The target is a bacterial ASCH domain-containing protein. Its binding site combines an acidic stretch of strands and loops, a glutamate-rich helix, and a hydrophobic patch on another helix.

Target sequence: MNQAQIEDYWQSYLTMVAGGNSSSDEQYDAEPFGDNLQLADELGKLVLVGVKTATCSALWEWEAEGSPLPEVGLKTIVLDGKNKPLCIIETTEVKIRAFREVDAQFAYDEGEGDRSLDAWRTAHWEYFSRVLPLIGKEPTSDMPLVCERFRVVYK

Starting nanobody: EVQLVESGGGLVKPGGSLRLSCAASGFTLSSYNMAWFRQAPGKEREFVSAISRSGDTYYVDSVKGRFTISRDNAKNSLYLQMNSLRAEDTAVYYCAAVKVHPRMGSVRDYWGQGTLVTVSS

Co-folded model of the target and the binder:
Amino acid sequence: MNQAQIEDYWQSYLTMVAGGNSSSDEQYDAEPFGDNLQLADELGKLVLVGVKTATCSALWEWEAEGSPLPEVGLKTIVLDGKNKPLCIIETTEVKIRAFREVDAQFAYDEGEGDRSLDAWRTAHWEYFSRVLPLIGKEPTSDMPLVCERFRVVYK
Amino acid sequence: EVQLVESGGGLVKPGGSLRLSCAASGFTLSSYNMAWFRQAPGKEREFVSAISRSGDTYYVDSVKGRFTISRDNAKNSLYLQMNSLRAEDTAVYYCAAVKVHPRMGSVRDYWGQGTLVTVSS
Repeated sequence: MNQAQIEDYWQSYLTMVAGGNSSSDEQYDAEPFGDNLQLADELGKLVLVGVKTATCSALWEWEAEGSPLPEVGLKTIVLDGKNKPLCIIETTEVKIRAFREVDAQFAYDEGEGDRSLDAWRTAHWEYFSRVLPLIGKEPTSDMPLVCERFRVVYK
Repeated sequence: EVQLVESGGGLVKPGGSLRLSCAASGFTLSSYNMAWFRQAPGKEREFVSAISRSGDTYYVDSVKGRFTISRDNAKNSLYLQMNSLRAEDTAVYYCAAVKVHPRMGSVRDYWGQGTLVTVSS
């Protein structure tokens, strides 16, 4: 279904960067931003036009999933709300920061809402207050966040 | 269809034990973070215990040392062994399956219908 479309999109990217040679073992992620169709479309558009160049998550979410943290160089196919490819981003920075340590520039670069630190804190505290209890945690101001920066490398 | 069905609730005297079970169908239980929640009458649902996909376990302080969460991947089932039960453990107990997508800010959760545990003389 969409998996074949996603793989075809990845092969198109590999063909473009490799000049026609597309035999790569490189791993990639493929995910929409946000947990609903409207949010995924909105946030995906912000990535596509360069307004959103950062994202964060709680370290505890990664630990619960048993998933490796993102590393610089990771490629991600950003999906829209219907799980169709929009673009490919490449992670350019990964830093662990406490929730309280996220600064106004990072909040601005996440590109969401009015891009202010106060709006960022309110929205993210609300999100973590909903999600973290489901994995046996509760948000705190010193909870560690995995903060990523990225750039679009293919459209 | 994704389904979680709890069982093993009942009436028990203080100091007694119960073992709750949660059978999963329509998905592979080991692919999810699994949790038990409980809700006493007139109160909000509260976290009891979780076992992550990686196998790490977590407990609310009030049950540490008395409750043990476990899973059996071959039977696609989650368990909660409850020992040294107290009156305040009286609640409907819910099984939950949770998948988190960290980078993208999303969560998917499924819930059972609950099983009643009553701790009374």

All structures and binding outcomes here are computed, not measured. Each variant builds on the incumbent, the best design so far. Numbering is sequential along each chain, and residues are the nanobody's unless marked as the target's.

## Two lysines

What does Asn33Lys/Val100Lys do?

Result: The variant ranks far lower and is dropped. Asn33 in CDR1 hydrogen-bonds to target Glu65, while Val100 in CDR3 touches target Glu61, Glu65 and Val131. Lysines might suit the acids yet spoil the packing, but no reliable pose emerges to check this.

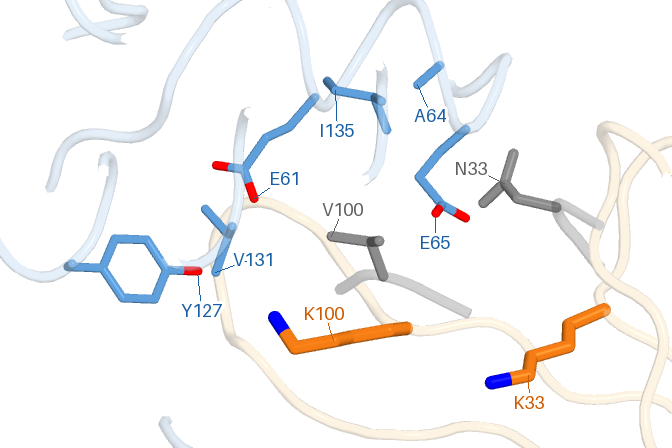
Asn33Lys/Val100Lys near target Glu61, Glu65 and Val131, with old side chains gray, new ones orange and target residues blue. These views use one predicted model apiece and draw its polar contacts as dashes; the text goes by what most predictions agree on, which may be fewer bonds.

## Leucine and serine

How does Ser54Leu/Met104Ser fare?

Result: It is predicted to bind better and becomes the incumbent. Leu54 in CDR2 rests against target Glu63 and Ala64, which serine only grazes. Ser104 gives up target Glu31 and Phe33 but keeps the backbone hydrogen bond to target Gly34, suggesting that methionine's bulk is dispensable.

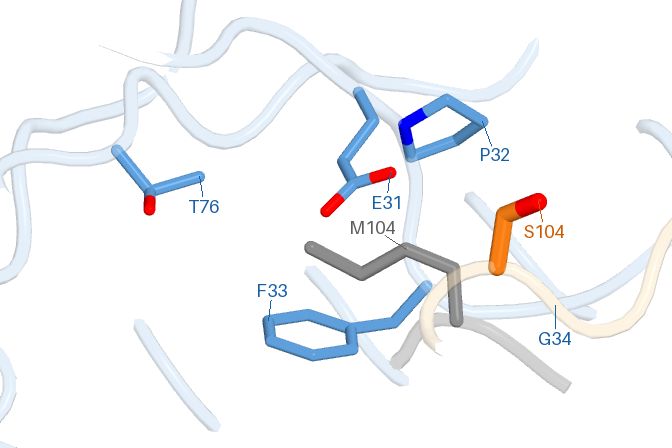
Met104Ser beside target Glu31, Pro32, Phe33 and Gly34.

## Two arginine sites

What about Ala50Val/Arg53Leu/Val98Tyr/Arg103Pro?

Result: Predicted binding is far worse, so the incumbent stays. Ala50 and Val98 touch target Leu134, Arg53 bonds to the target backbone, and Arg103 forms salt bridges with target Asp29, Glu31 and Glu148. Losing that charge pairing is plausibly costly, though the variant cannot be placed with confidence.

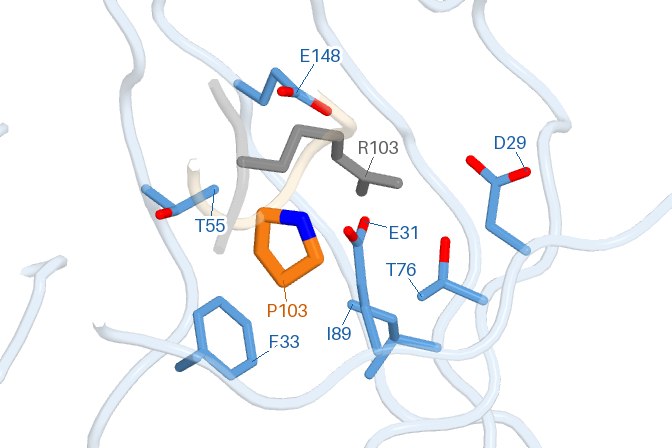
Arg103Pro near target Asp29, Glu31 and Glu148.

## Along CDR3

Does Val98Ile/Lys99Arg/Val100Leu/Ser104Met help?

Result: No, it ranks lower and is set aside. The first three swaps largely preserve their contacts, and Met104 regains target Glu31 and Phe33. Elsewhere, Phe47 and Ala50 lose target Leu134 as Phe37 gains it. No single cause stands out.

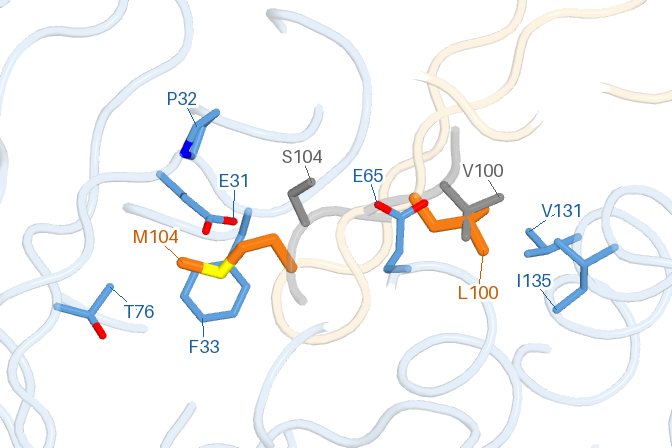
Val100Leu/Ser104Met with target Glu31, Phe33, Glu65 and Ile135.

## Trading bulk

What comes of Tyr58Ser/Ser106Ile?

Result: The pair is predicted to be beneficial and is kept. Ser58 loses tyrosine's contact with target Glu138 but hydrogen-bonds to the backbone of target Pro133. Ile106 adds packing against target Pro32 while retaining target Asp35. Either change could account for the gain.

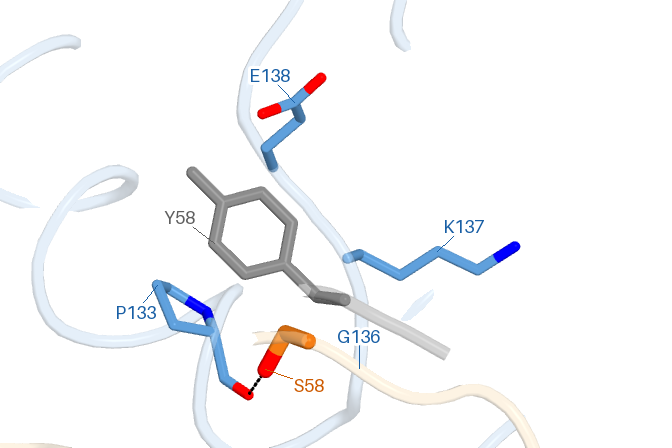
Tyr58Ser beside target Pro133, Gly136 and Glu138.

## Larger hydrophobic side chains

Where does Gly105Met/Val107Leu rank?

Result: Far lower, leaving the incumbent in place. Met105 reaches target Val131 and Leu134, but Leu107 mostly loses valine's contact with the latter, and Ser104 loses a backbone bond to target Asp35. The loop may need glycine's flexibility.

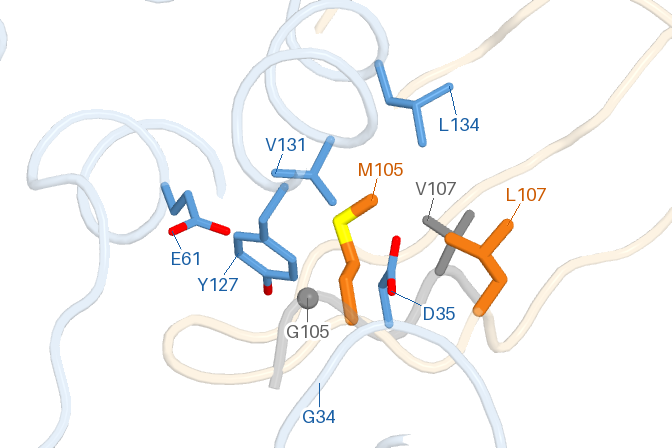
Gly105Met/Val107Leu near target Asp35, Val131 and Leu134.

## Moving positive charge

Does Leu54Thr/Ser58Arg/Arg103Ser/Gly105Lys suit the site?

Result: It is predicted to bind worse and is discarded. The pose shifts, and Lys105 finds a salt bridge with target Glu110. That apparently cannot offset losing Arg103's salt bridges and Leu54's packing, or placing Arg58 beside the like-charged target Lys137.

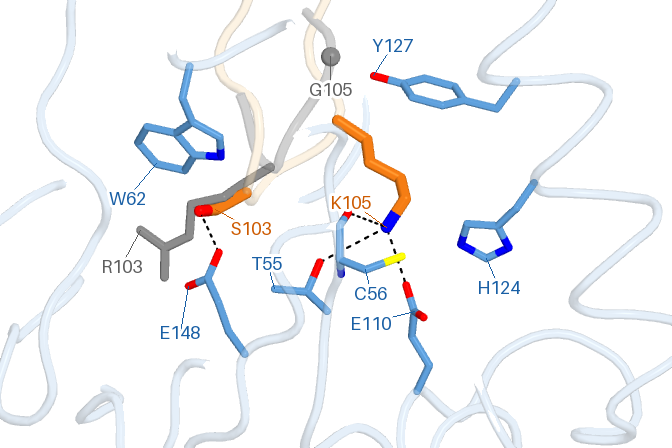
Arg103Ser/Gly105Lys with target Thr55, Glu110 and Glu148.

## Glutamate and threonine

What is the effect of Asp56Glu/Pro102Thr?

Result: The swaps are predicted to be strongly deleterious and are dropped. Glu56 keeps the salt bridge to target Lys137 but loses aspartate's packing. Thr102 retains target Glu61 and Trp62 and adds contacts, while Leu54 loses its packing. Proline's rigidity may help position the binder.

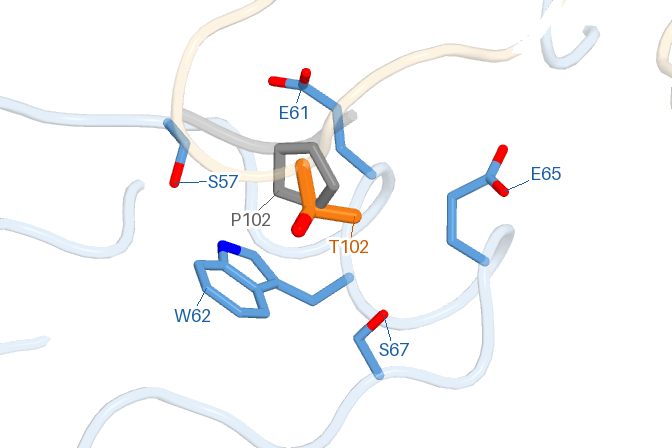
Pro102Thr beside target Ser57, Glu61, Trp62 and Glu65.

## Tyrosine and lysine

How does Val100Tyr/Ser104Lys compare?

Result: It ranks far below the incumbent, which stays. Tyr100 touches target Glu61 instead of target Val131 and Leu134, suggesting that the ring fits the hydrophobic patch poorly. Lys104 trades a backbone bond with target Gly34 for one with target Pro32.

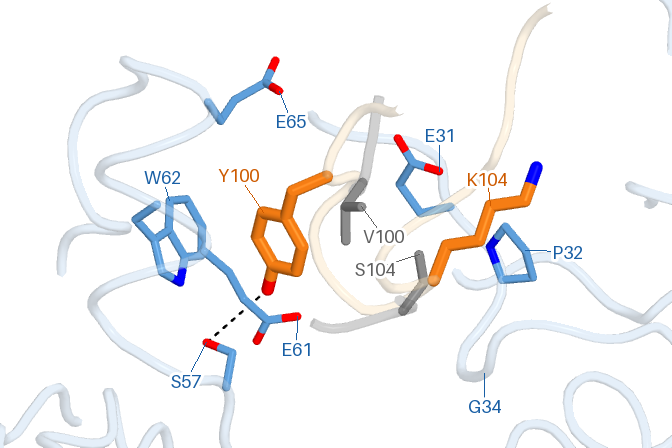
Val100Tyr/Ser104Lys near target Pro32, Gly34, Glu61 and Glu65.

## Neighbours in CDR2

What happens with Thr57Leu/Ser58Arg?

Result: Modelled binding is much worse, and neither swap is kept. Position 57 only skims the target either way. Arg58 gains a salt bridge to target Glu138 but loses serine's bond to the target Pro133 backbone, which may matter more.

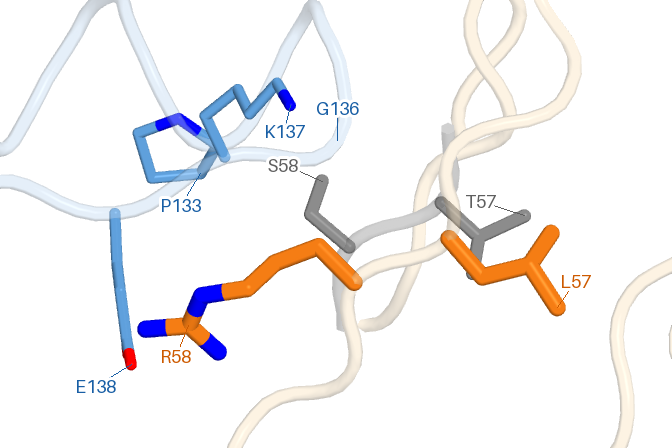
Thr57Leu/Ser58Arg with target Pro133, Gly136 and Glu138.

## Aspartate and tyrosine

Is Asn33Asp/Ser58Tyr an improvement?

Result: No, it ranks far lower and is rejected. Asp33 loses asparagine's hydrogen bond to target Glu65, plausibly through charge repulsion. Tyr58 lies against target Ser129, Arg130 and Pro133 without serine's hydrogen bond.

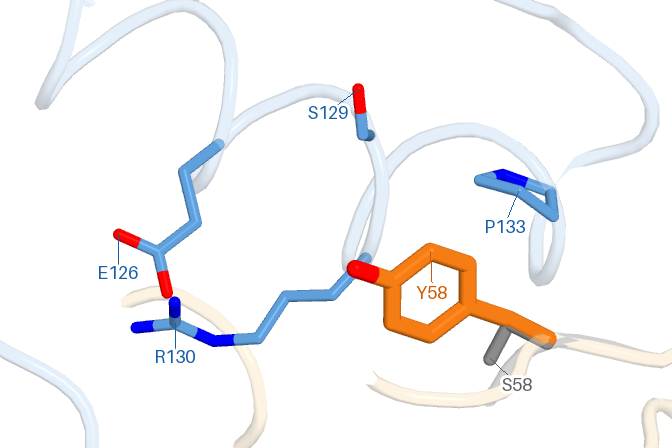
Ser58Tyr near target Ser129, Arg130 and Pro133, with the old binder overlaid on the new pose.

## Aspartate and leucine

What does Ser31Asp/Val100Leu do?

Result: It ranks higher and takes over as incumbent. Neither residue at 31 makes a steady contact. Leu100 gives up target Leu134 but keeps target Val131 and adds target Glu61, Glu65 and Ile135. This broader packing probably helps, though leucine's earlier appearance in a lower-ranked variant suggests that context matters.

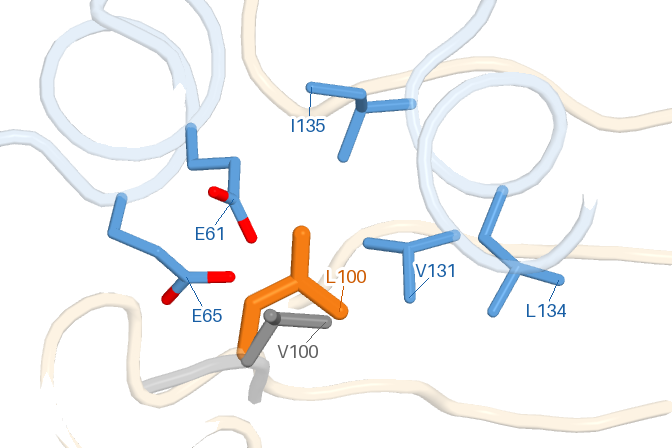
Val100Leu among target Glu61, Glu65, Val131 and Ile135.

## The flanks of CDR3

How does Val98Thr/Lys99Arg/Arg108Asp/Asp109Phe fare?

Result: It is predicted to bind better, and all four swaps carry forward. The contacts do not explain why. Thr98 loses packing against target Leu134, Arg99 loses a salt bridge to target Glu65, position 108 still lacks steady contact, and Phe109 merely brushes target Leu134.

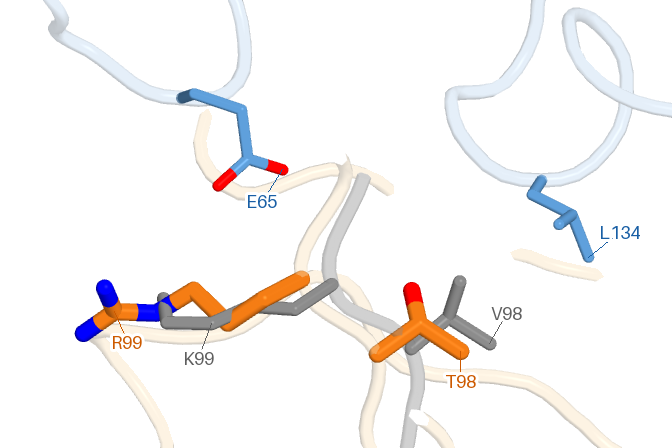
Val98Thr/Lys99Arg near target Glu65 and Leu134.

## Adding arginines

Does Ser52Arg/Leu100Arg help?

Result: The variant ranks far lower, so the incumbent holds. Ser52 and Leu100 both touch target Ile135, a nonpolar neighbour beside which charge may be costly to bury. Without a dependable pose, that explanation stays tentative.

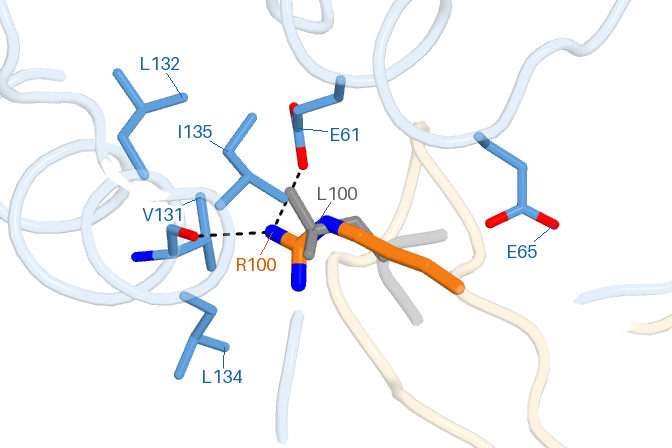
Leu100Arg with target Glu61, Glu65, Val131 and Ile135.

## Arginine and tyrosine

What about Leu100Arg/Ile106Tyr?

Result: This pair is predicted to be strongly deleterious and is discarded. Arg100 forms a salt bridge with target Glu61 but loses target Ile135 and the backbone bond to target Glu65. Tyr106 only grazes target Pro32 and Asp35, where isoleucine packs. The new charge pair seems too little compensation.

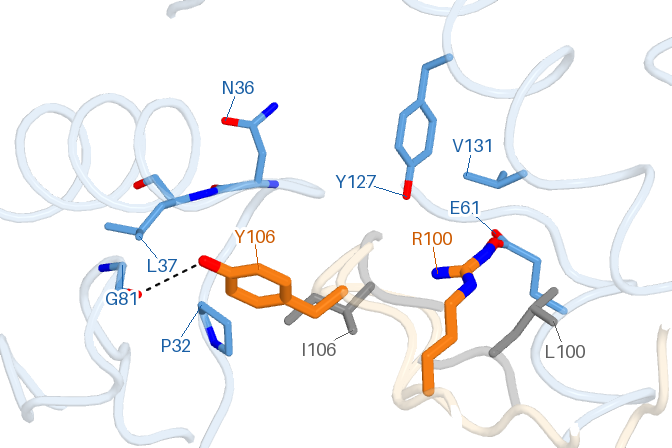
Leu100Arg/Ile106Tyr near target Pro32, Glu61 and Val131.

## Valines and methionine

Where does Arg53Val/Asp56Val/Ser58Met/Pro102Val rank?

Result: Far lower, and it is not kept. The swaps remove Asp56's salt-bridging acid, Ser58's hydroxyl, Pro102's ring and Arg53, which bonds to the backbone of target Ala64 and Glu65. Lost polar anchors are a plausible cause, but no trustworthy pose is available.

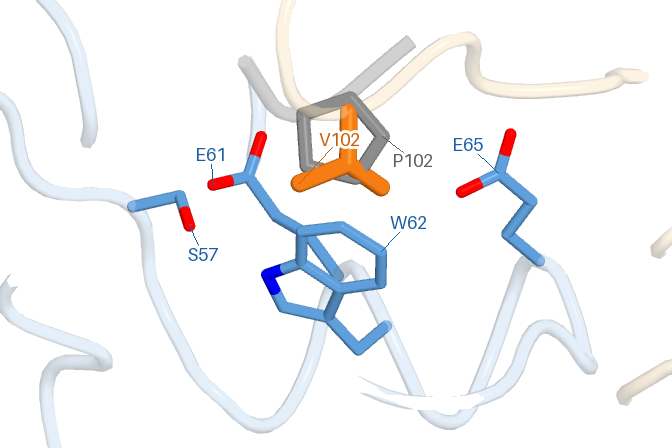
Pro102Val beside target Glu61 and Trp62.

## What this target wants

The best design overall is the incumbent produced by Val98Thr/Lys99Arg/Arg108Asp/Asp109Phe, which also carries Ser31Asp/Ser54Leu/Tyr58Ser/Val100Leu/Met104Ser/Ser106Ile. It ranks far above the start, with a confidently predicted interface.

Its sequence: EVQLVESGGGLVKPGGSLRLSCAASGFTLSDYNMAWFRQAPGKEREFVSAISRLGDTSYVDSVKGRFTISRDNAKNSLYLQMNSLRAEDTAVYYCAATRLHPRSGIVDFYWGQGTLVTVSS

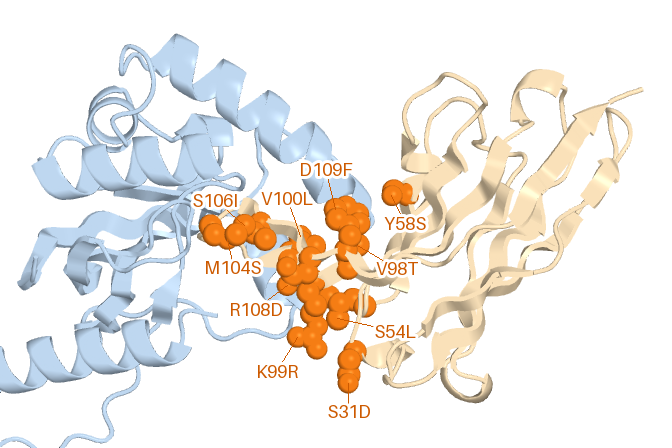
The final complex, with the target pale blue, the binder pale orange and side chains that differ from the start as orange spheres.

No swap is tested alone, so preferences at single positions are inferences. The predictions favor Arg103 against target Asp29, Glu31 and Glu148, and an aliphatic residue such as Leu100 against target Val131 and Ile135. Phe37, Phe47, Ala50 and Val107 provide nonpolar cover for target Leu134, while Leu54 and Ile106 extend the packing.

They also favor precise polar contacts: Asn33 to target Glu65, Asp56 to target Lys137, and Arg53, Ser58 and Ser104 to the target backbone. Pro102 and Gly105 appear worth keeping for loop shape.

The predictions disfavor charged or aromatic residues at 100, bulky ones at 58 and 104, and replacing Arg103. Although the site is acidic, extra positive charge appears to be no substitute for close packing and well-placed hydrogen bonds.